Target, the bacterial Trp operon repressor: MQTDYDDLIKIFTNITDEKSMKQLFEELFTAGEQKDFTLRWNLMKDLYRGIPQREIAANYKISLCKITRGSKILKQKGSYCRKILSDRYDDHLHI

Starting binder, an 83-residue minibinder: SLKEIIREAQEAVLDAFLAILDDLFDEIEKAEDEGDDEKAERLDRKVDILIDYLDAMDKIYKNGGDPEAFAKVAIEFLKTLNN

Modelled complex:
Amino acid sequence: MQTDYDDLIKIFTNITDEKSMKQLFEELFTAGEQKDFTLRWNLMKDLYRGIPQREIAANYKISLCKITRGSKILKQKGSYCRKILSDRYDDHLHI
Amino acid sequence: SLKEIIREAQEAVLDAFLAILDDLFDEIEKAEDEGDDEKAERLDRKVDILIDYLDAMDKIYKNGGDPEAFAKVAIEFLKTLNN
């Protein structure tokens, strides 16, 4: 069971082009799951950029619970989501 | 209006509890950095319960904002926080 999970992760890490990744993503996940993952990533971006949590919830018409759990992930030690967002938005730091 | 004043008070409570949760997220990271995995796990479980209470308060706020119902859940949040 654990090796089956690791095999799936390895498949994802070996895909380097957007077209193939999109096709696999859409084949493995339902439309609802795809929407949920997209929403989760969008709220992560807004949280990182400092948009107030209740404003994010109102904009996407979702519960504060989903926003707060996103904040928890971004603040966890070694968060990969935070690493990606830091790399993308580090220009707000004017390095 | 009284209804708008109550709504603003509930918004302030939600904001305060959101800030408390963010502080607790920082405490979990600090406990992990110090190698205190037991404290980190205990705080993580507490935070999960607190988030559920926050979700309940948000739902009450969005569905008419009944002051008694909102206050009862806010009290449970505070009890859990101080446990």

The site on the target is mostly helical and rich in positive charge. It takes in Gln53 and Arg54, loop residues Ile62 and Ser63, a helical stretch presenting Leu64, Cys65, Thr68, Arg69, Ser71, Lys72 and Lys75, and loop residue Lys77. The binder meets it with its first two helices. All structures and effects on binding here are computed, so they are plausible guesses that no measurement has confirmed.

Each candidate is made from the best design so far, called the parent, and compared with it. Every edit is to the binder.

The first candidate combines Asp44→Ser and Asp55→Gln, and their predicted effect on binding is negative. Both sit on the binder's second helix, where Asp44 forms a salt bridge with target Lys72 and Asp55 rests against target Cys65. The candidate has no reliably modelled pose. Removing negative charge opposite a basic surface is a plausible cause, but the loss cannot be assigned to either edit.

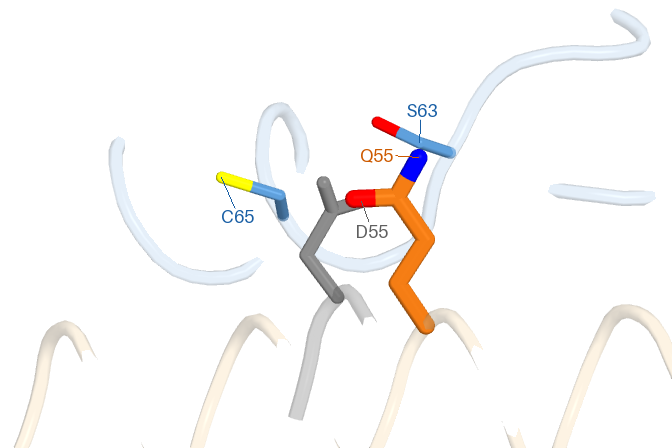
Asp55→Gln beside target Ser63 and Cys65, with the old side chain in gray, the new one in orange and the target's residues in blue. Each close-up shows one of several predicted models, with close polar atoms joined by dashes; the description keeps to bonds found in a majority of the models.

Judged against the parent, the Phe25→Gly candidate's predicted hold on the target is looser. On the binder's first helix, the Phe25 ring lies against target Thr68, Ser71, Lys72 and Lys75, whose long lysine stems offer nonpolar surface. With glycine, the placement of the binder becomes uncertain. The edit probably leaves that patch uncovered, and glycine may also loosen the helix.

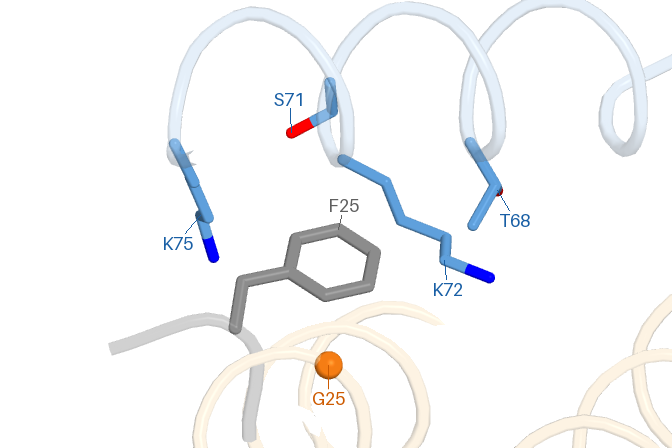
Phe25→Gly with target Thr68, Ser71, Lys72 and Lys75.

The thing to know about Leu18→Ile is that it is predicted to strengthen the interaction with the target. Leu18, on the first helix, touches only target Gln53, whereas isoleucine also reaches Arg54 and Leu64. Elsewhere, binder Asp55 gains a hydrogen bond to the backbone of target Cys65, and binder Leu21 loses its packing against target Thr68. Branching closer to the backbone seems to suit this space. The candidate becomes the parent.

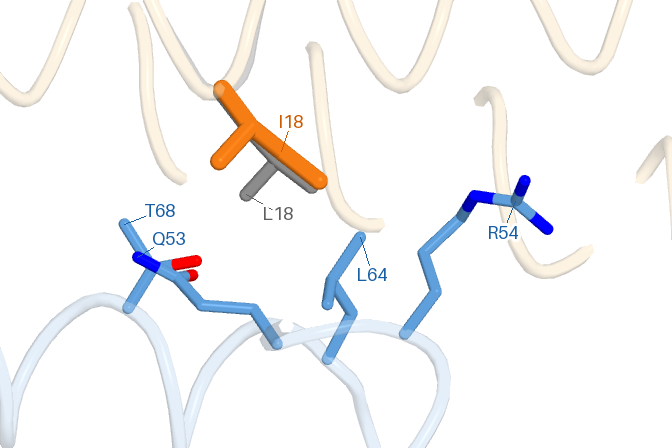
Leu18→Ile with target Gln53, Arg54, Leu64 and Thr68.

Given Asp55→Asn, the candidate is expected to fall far short of the parent in binding the target. Asparagine still sits against target Cys65 but loses the hydrogen bond to its backbone. Cys65 lies near the start of a target helix, where exposed backbone NH groups tend to favor a negative partner. The two side chains are nearly the same size, so the missing charge is the likely problem.

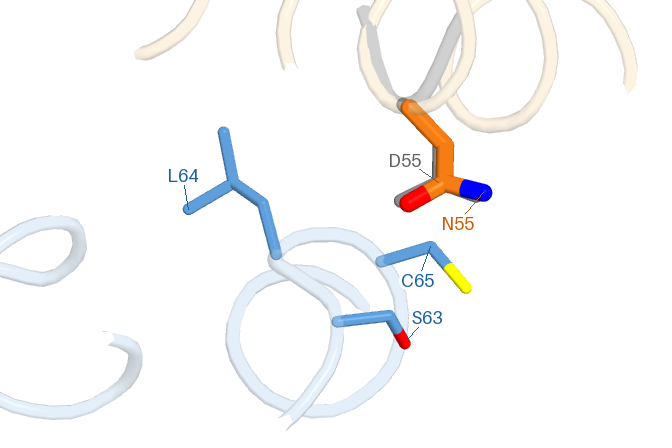
Asp55→Asn with target Ser63, Leu64 and Cys65.

Under Glu29→Leu, the binder's predicted affinity stays about where it is. In this parent, Glu29 on the first helix makes a salt bridge with target Arg82, while leucine lies against target Lys77 instead. Binder Leu54 gains contact with target Thr68, and binder Asp55 loses its bond to the Cys65 backbone. The gains and losses may simply cancel, and the parent is kept.

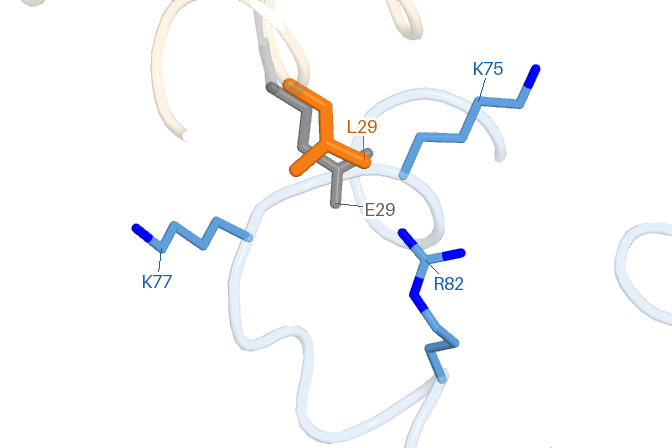
Glu29→Leu with target Lys75, Lys77 and Arg82.

The effect of Phe25→Ser with Asp58→Arg on predicted binding is strongly negative. Serine removes the ring that covers target Thr68, Ser71, Lys72 and Lys75. Arginine replaces a second-helix aspartate lying against target Leu64 and brings positive charge toward an already basic site. No dependable pose emerges. The result agrees with the glycine edit at position 25, though either change could contribute.

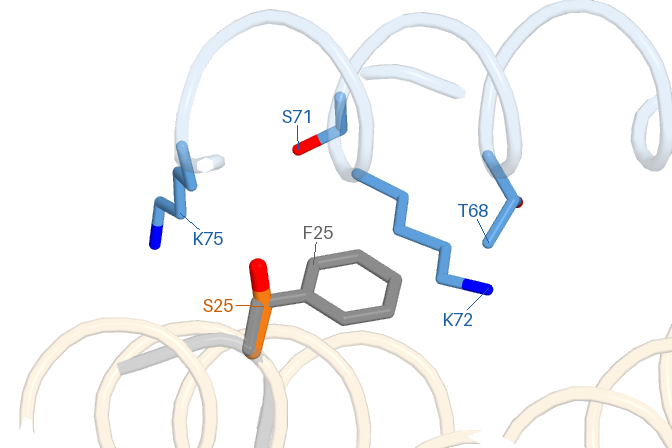
Phe25→Ser, with the candidate laid onto the parent's pose, beside target Thr68, Ser71, Lys72 and Lys75.

Compared with the parent, the Asp15→Val candidate's modelled hold on the target is much looser. Asp15, on the first helix, forms a salt bridge with target Arg54, which valine only grazes. Binder Glu11 loses its contact with that arginine as well. Asp15 therefore appears to keep Arg54 in place for its neighbors, something a small nonpolar side chain cannot do.

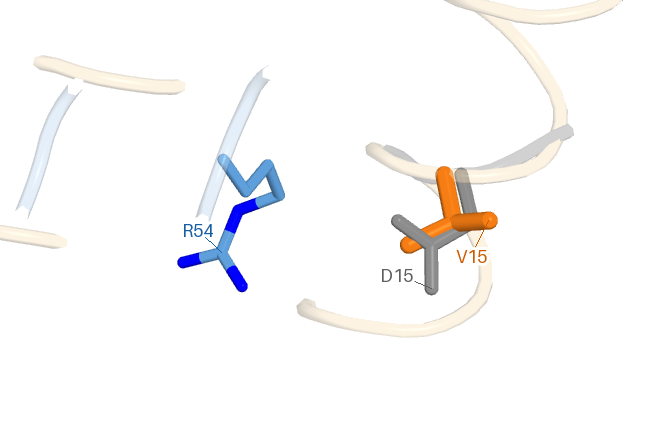
Asp15→Val with target Arg54.

Glu11→Asp is predicted to strengthen the interaction with the target. Position 11 is a helical turn from Asp15, and where glutamate merely leans on target Arg54, aspartate forms a salt bridge with it. Binder Asp55 also gains a hydrogen bond to the backbone of target Leu64. The charge is unchanged, so the shorter side chain probably just places it better. Asp11 is carried forward alongside Ile18.

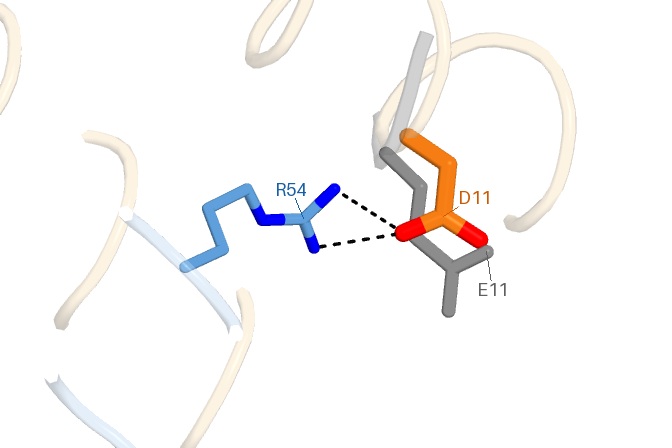
Glu11→Asp with target Arg54.

With Asp48→Trp, the candidate is expected to bind the target far less well than the parent. From the second helix, Asp48 makes salt bridges with target Arg69 and Lys72. Tryptophan lies against the same residues but cannot offset their charge. Although aromatic rings can pair well with basic side chains, here the ring seems a poor substitute for a carboxylate.

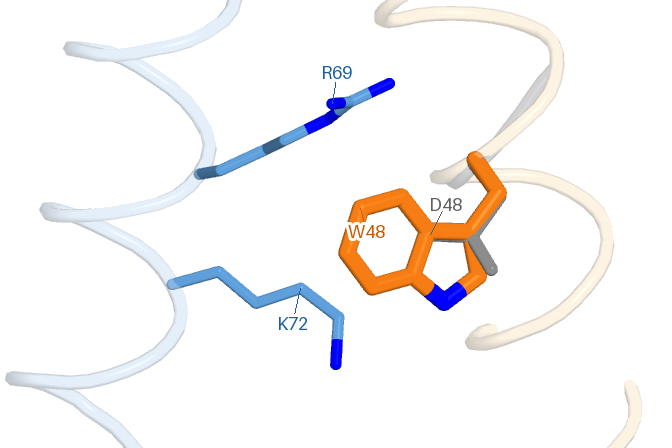
Asp48→Trp with target Arg69 and Lys72.

Under Phe25→Trp, the computed affinity moves sharply downward. The larger ring keeps contact with target Lys72 and Lys75 but leaves Thr68 and Ser71. Binder Asp22 loses its hydrogen bonds with target Ser71 and Lys75, and binder Asp26 loses its salt bridge with Lys75. Together with the smaller replacements, this suggests a space that phenylalanine fills without crowding the polar pairs around it.

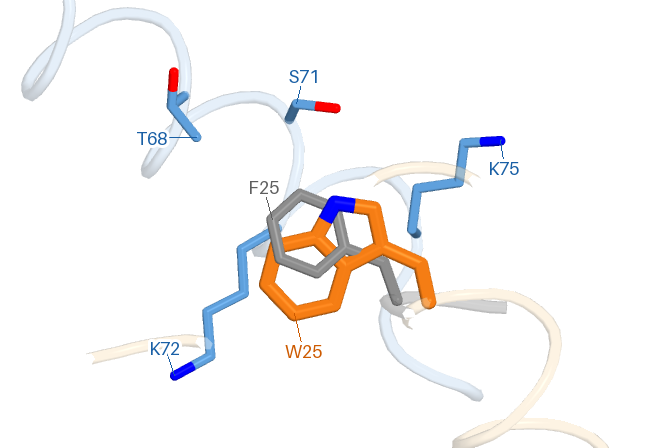
Phe25→Trp with target Thr68, Ser71, Lys72 and Lys75.

The predicted effect of Asp55→Asn, now in the parent carrying Asp11, is negative. Here aspartate hydrogen-bonds to the backbone of both target Leu64 and Cys65. Asparagine keeps the bond and packing at Cys65 but gives up Leu64, while binder Glu32 picks up contact with target Lys77. The penalty is milder than before, perhaps because the Cys65 bond survives, but this helix end again appears to prefer the charged residue.

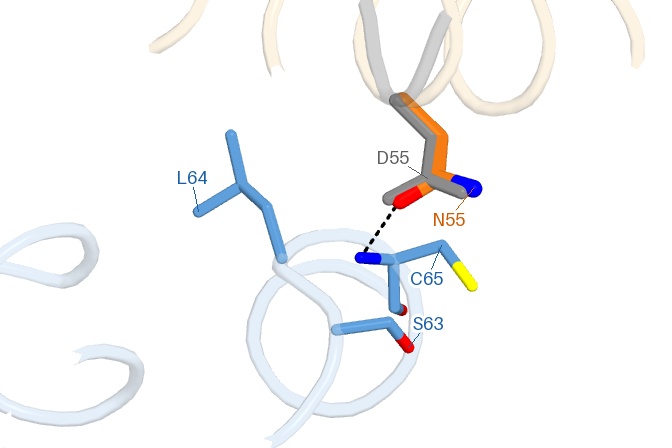
Asp55→Asn in the Asp11 parent, with target Ser63, Leu64 and Cys65.

Set against the parent, the Ile51→Glu candidate's predicted grip on the target is far looser. Ile51, on the second helix, nestles against target Cys65, Thr68 and Arg69. Glutamate stays on Cys65, hydrogen-bonds to Thr68 and forms a salt bridge with Arg69. However, binder Asp48 loses its own bridge to Arg69, binder Val47 leaves target Lys72, and binder Asp22 loses a backbone hydrogen bond with target Lys75. The new polar contacts probably cannot repay the cost of putting a charge where nonpolar packing was.

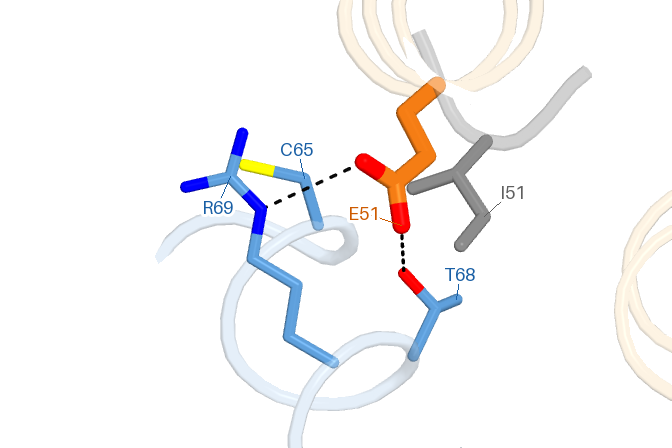
Ile51→Glu with target Cys65, Thr68 and Arg69.

Glu29→Pro and Val47→Ser together are predicted to strengthen the interaction with the target. Glu29 lies against target Lys77 in this parent, and proline only brushes Lys75 and Lys77. On the second helix, serine turns Val47's nonpolar contact with target Lys72 into a hydrogen bond, and binder Asp44 gains a backbone hydrogen bond with the same lysine. The bridge from Asp48 to target Arg69 and Asp22's backbone bond with target Lys75 are lost. Better coordination of Lys72 is a plausible explanation, but neither edit is tested alone, and the contacts reveal no benefit from proline. Both edits are carried forward.

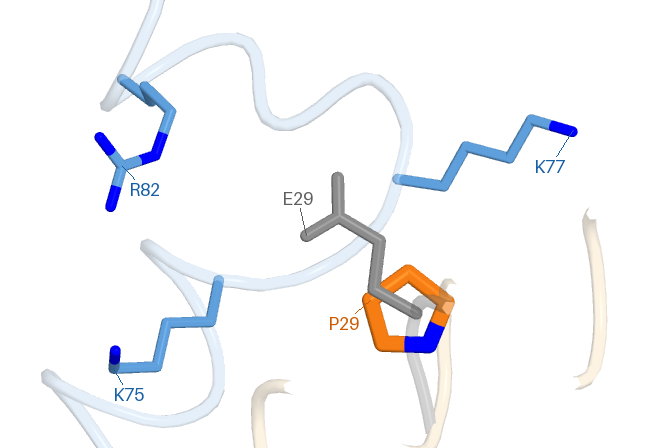
Glu29→Pro with target Lys75, Lys77 and Arg82.

Given Asp11→His and Leu21→Val, the candidate is expected to fall short of the parent in binding. Histidine packs against target Arg54 and hydrogen-bonds with it, but the salt bridge is gone. At position 21 on the first helix, both leucine and valine hardly reach target Thr68. Binder Asp22 trades packing against target Lys75 for polar bonds to it, and binder Leu54 leaves target Leu64. The lost charge at position 11 is a likely cause, though valine may share the blame.

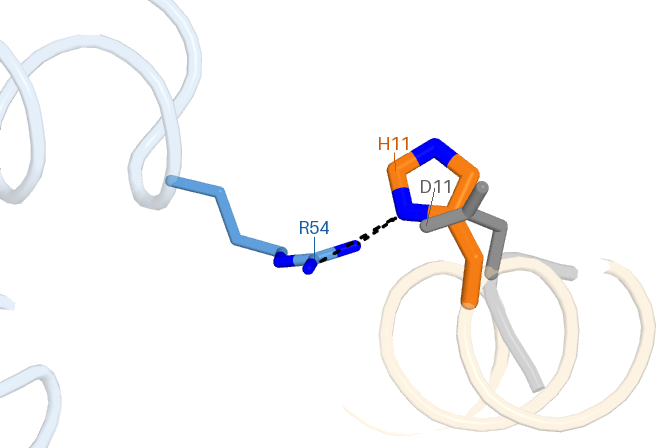
Asp11→His with target Arg54.

Under Asp22→Ser and Ile51→Leu, the predicted affinity moves downward. On the first helix, Asp22 hydrogen-bonds to target Gln53 and Ser71, whereas serine bonds only to Lys75. Leu51 keeps target Thr68 and Arg69 but loses Cys65, and binder Asp55 loses its bonds to the Leu64 and Cys65 backbone. Binder Asp58 now bonds to the Leu64 backbone, and binder Leu21 and Leu54 gain contact with Thr68. The interface seems to settle less favorably, and either edit could be responsible.

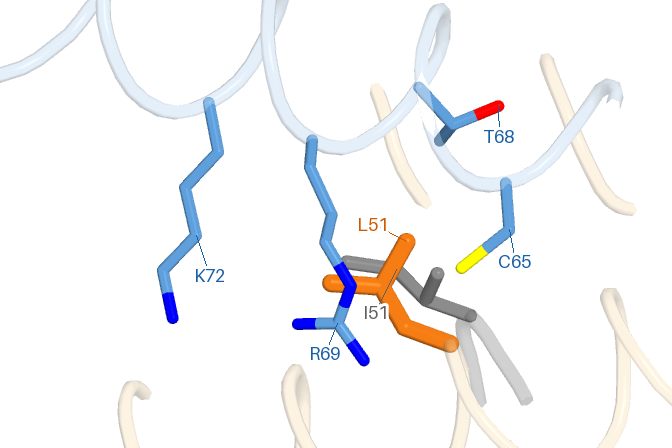
Ile51→Leu with target Cys65, Thr68, Arg69 and Lys72.

The modelled effect of Ile18→Gly with Asp52→Gln on binding is negative. Ile18 packs against target Gln53 and Arg54, while glycine makes no lasting contact. Asp52, on the second helix, forms a salt bridge with target Arg69, which glutamine scarcely meets. Binder Leu21 gains contact with target Thr68, apparently too little to compensate. Each edit removes an interaction, and their shares cannot be separated.

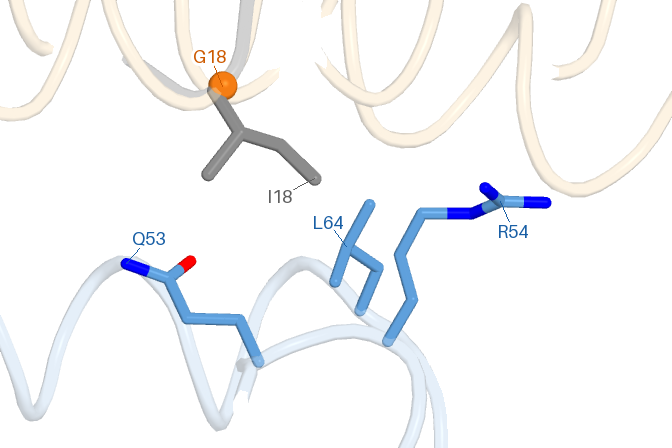
Ile18→Gly with target Gln53, Arg54 and Leu64.

Judged against the parent, the Leu14→Trp candidate's predicted hold on the target is much looser. Leu14, on the first helix, lies along target Arg54, but tryptophan sits against target Leu64 instead. Binder Ile18 loses Arg54, binder Leu54 loses Leu64, and binder Asp22 exchanges packing against target Lys75 for a backbone hydrogen bond. The bulky ring probably displaces its neighbors and undoes the packing around Arg54.

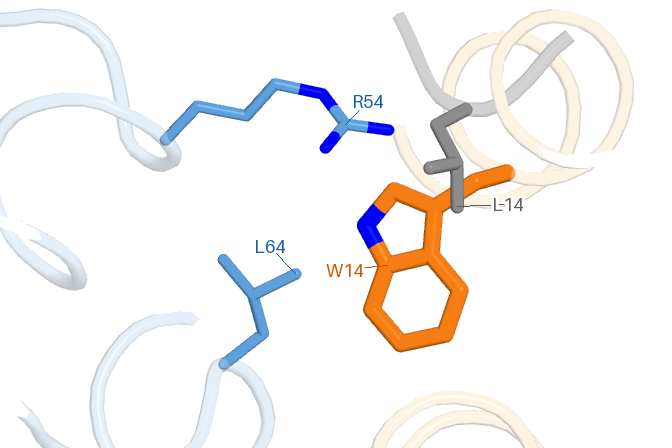
Leu14→Trp with target Arg54 and Leu64.

The best design overall carries Glu11→Asp, Leu18→Ile, Glu29→Pro and Val47→Ser. It is predicted to bind far better than the starting binder, and its interface is modelled with confidence.

Its sequence is: SLKEIIREAQDAVLDAFIAILDDLFDEIPKAEDEGDDEKAERLDRKSDILIDYLDAMDKIYKNGGDPEAFAKVAIEFLKTLNN

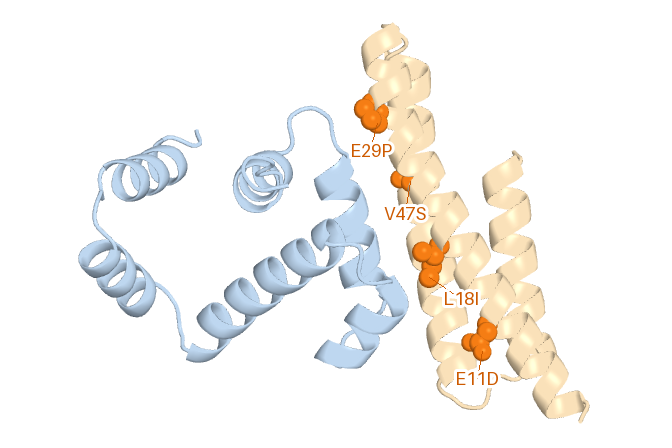
The whole final complex, with the target in pale blue, the binder in pale orange and the side chains that differ from the start as orange spheres.

For this target, the predictions favor short acidic side chains set around closely fitted nonpolar ones. Target Arg54 is best served by binder Asp11 and Asp15 for charge, with Leu14 and Ile18 for packing. Binder Phe25 covers the patch at target Thr68, Ser71, Lys72 and Lys75, and Ile51 fits against Cys65, Thr68 and Arg69. Binder Asp55 suits the exposed backbone of target Leu64 and Cys65, and Asp48 pairs with target Lys72.

The support is less direct for binder Asp44 and Ser47 at target Lys72, Asp52 at Arg69, and Asp22 at Gln53 and Ser71, since these positions change only in paired edits. Binder Asp26 and Asp33 bridge to target Lys75 and Lys77 but are untested, and position 29 appears tolerant.

The predictions argue against removing the charge at binder positions 15, 48 or 55, placing tryptophan at 14, 25 or 48, stripping the ring from 25, or putting an acid at 51. Even on so basic a surface, a new salt bridge does not appear to be worth the packing it replaces at that position.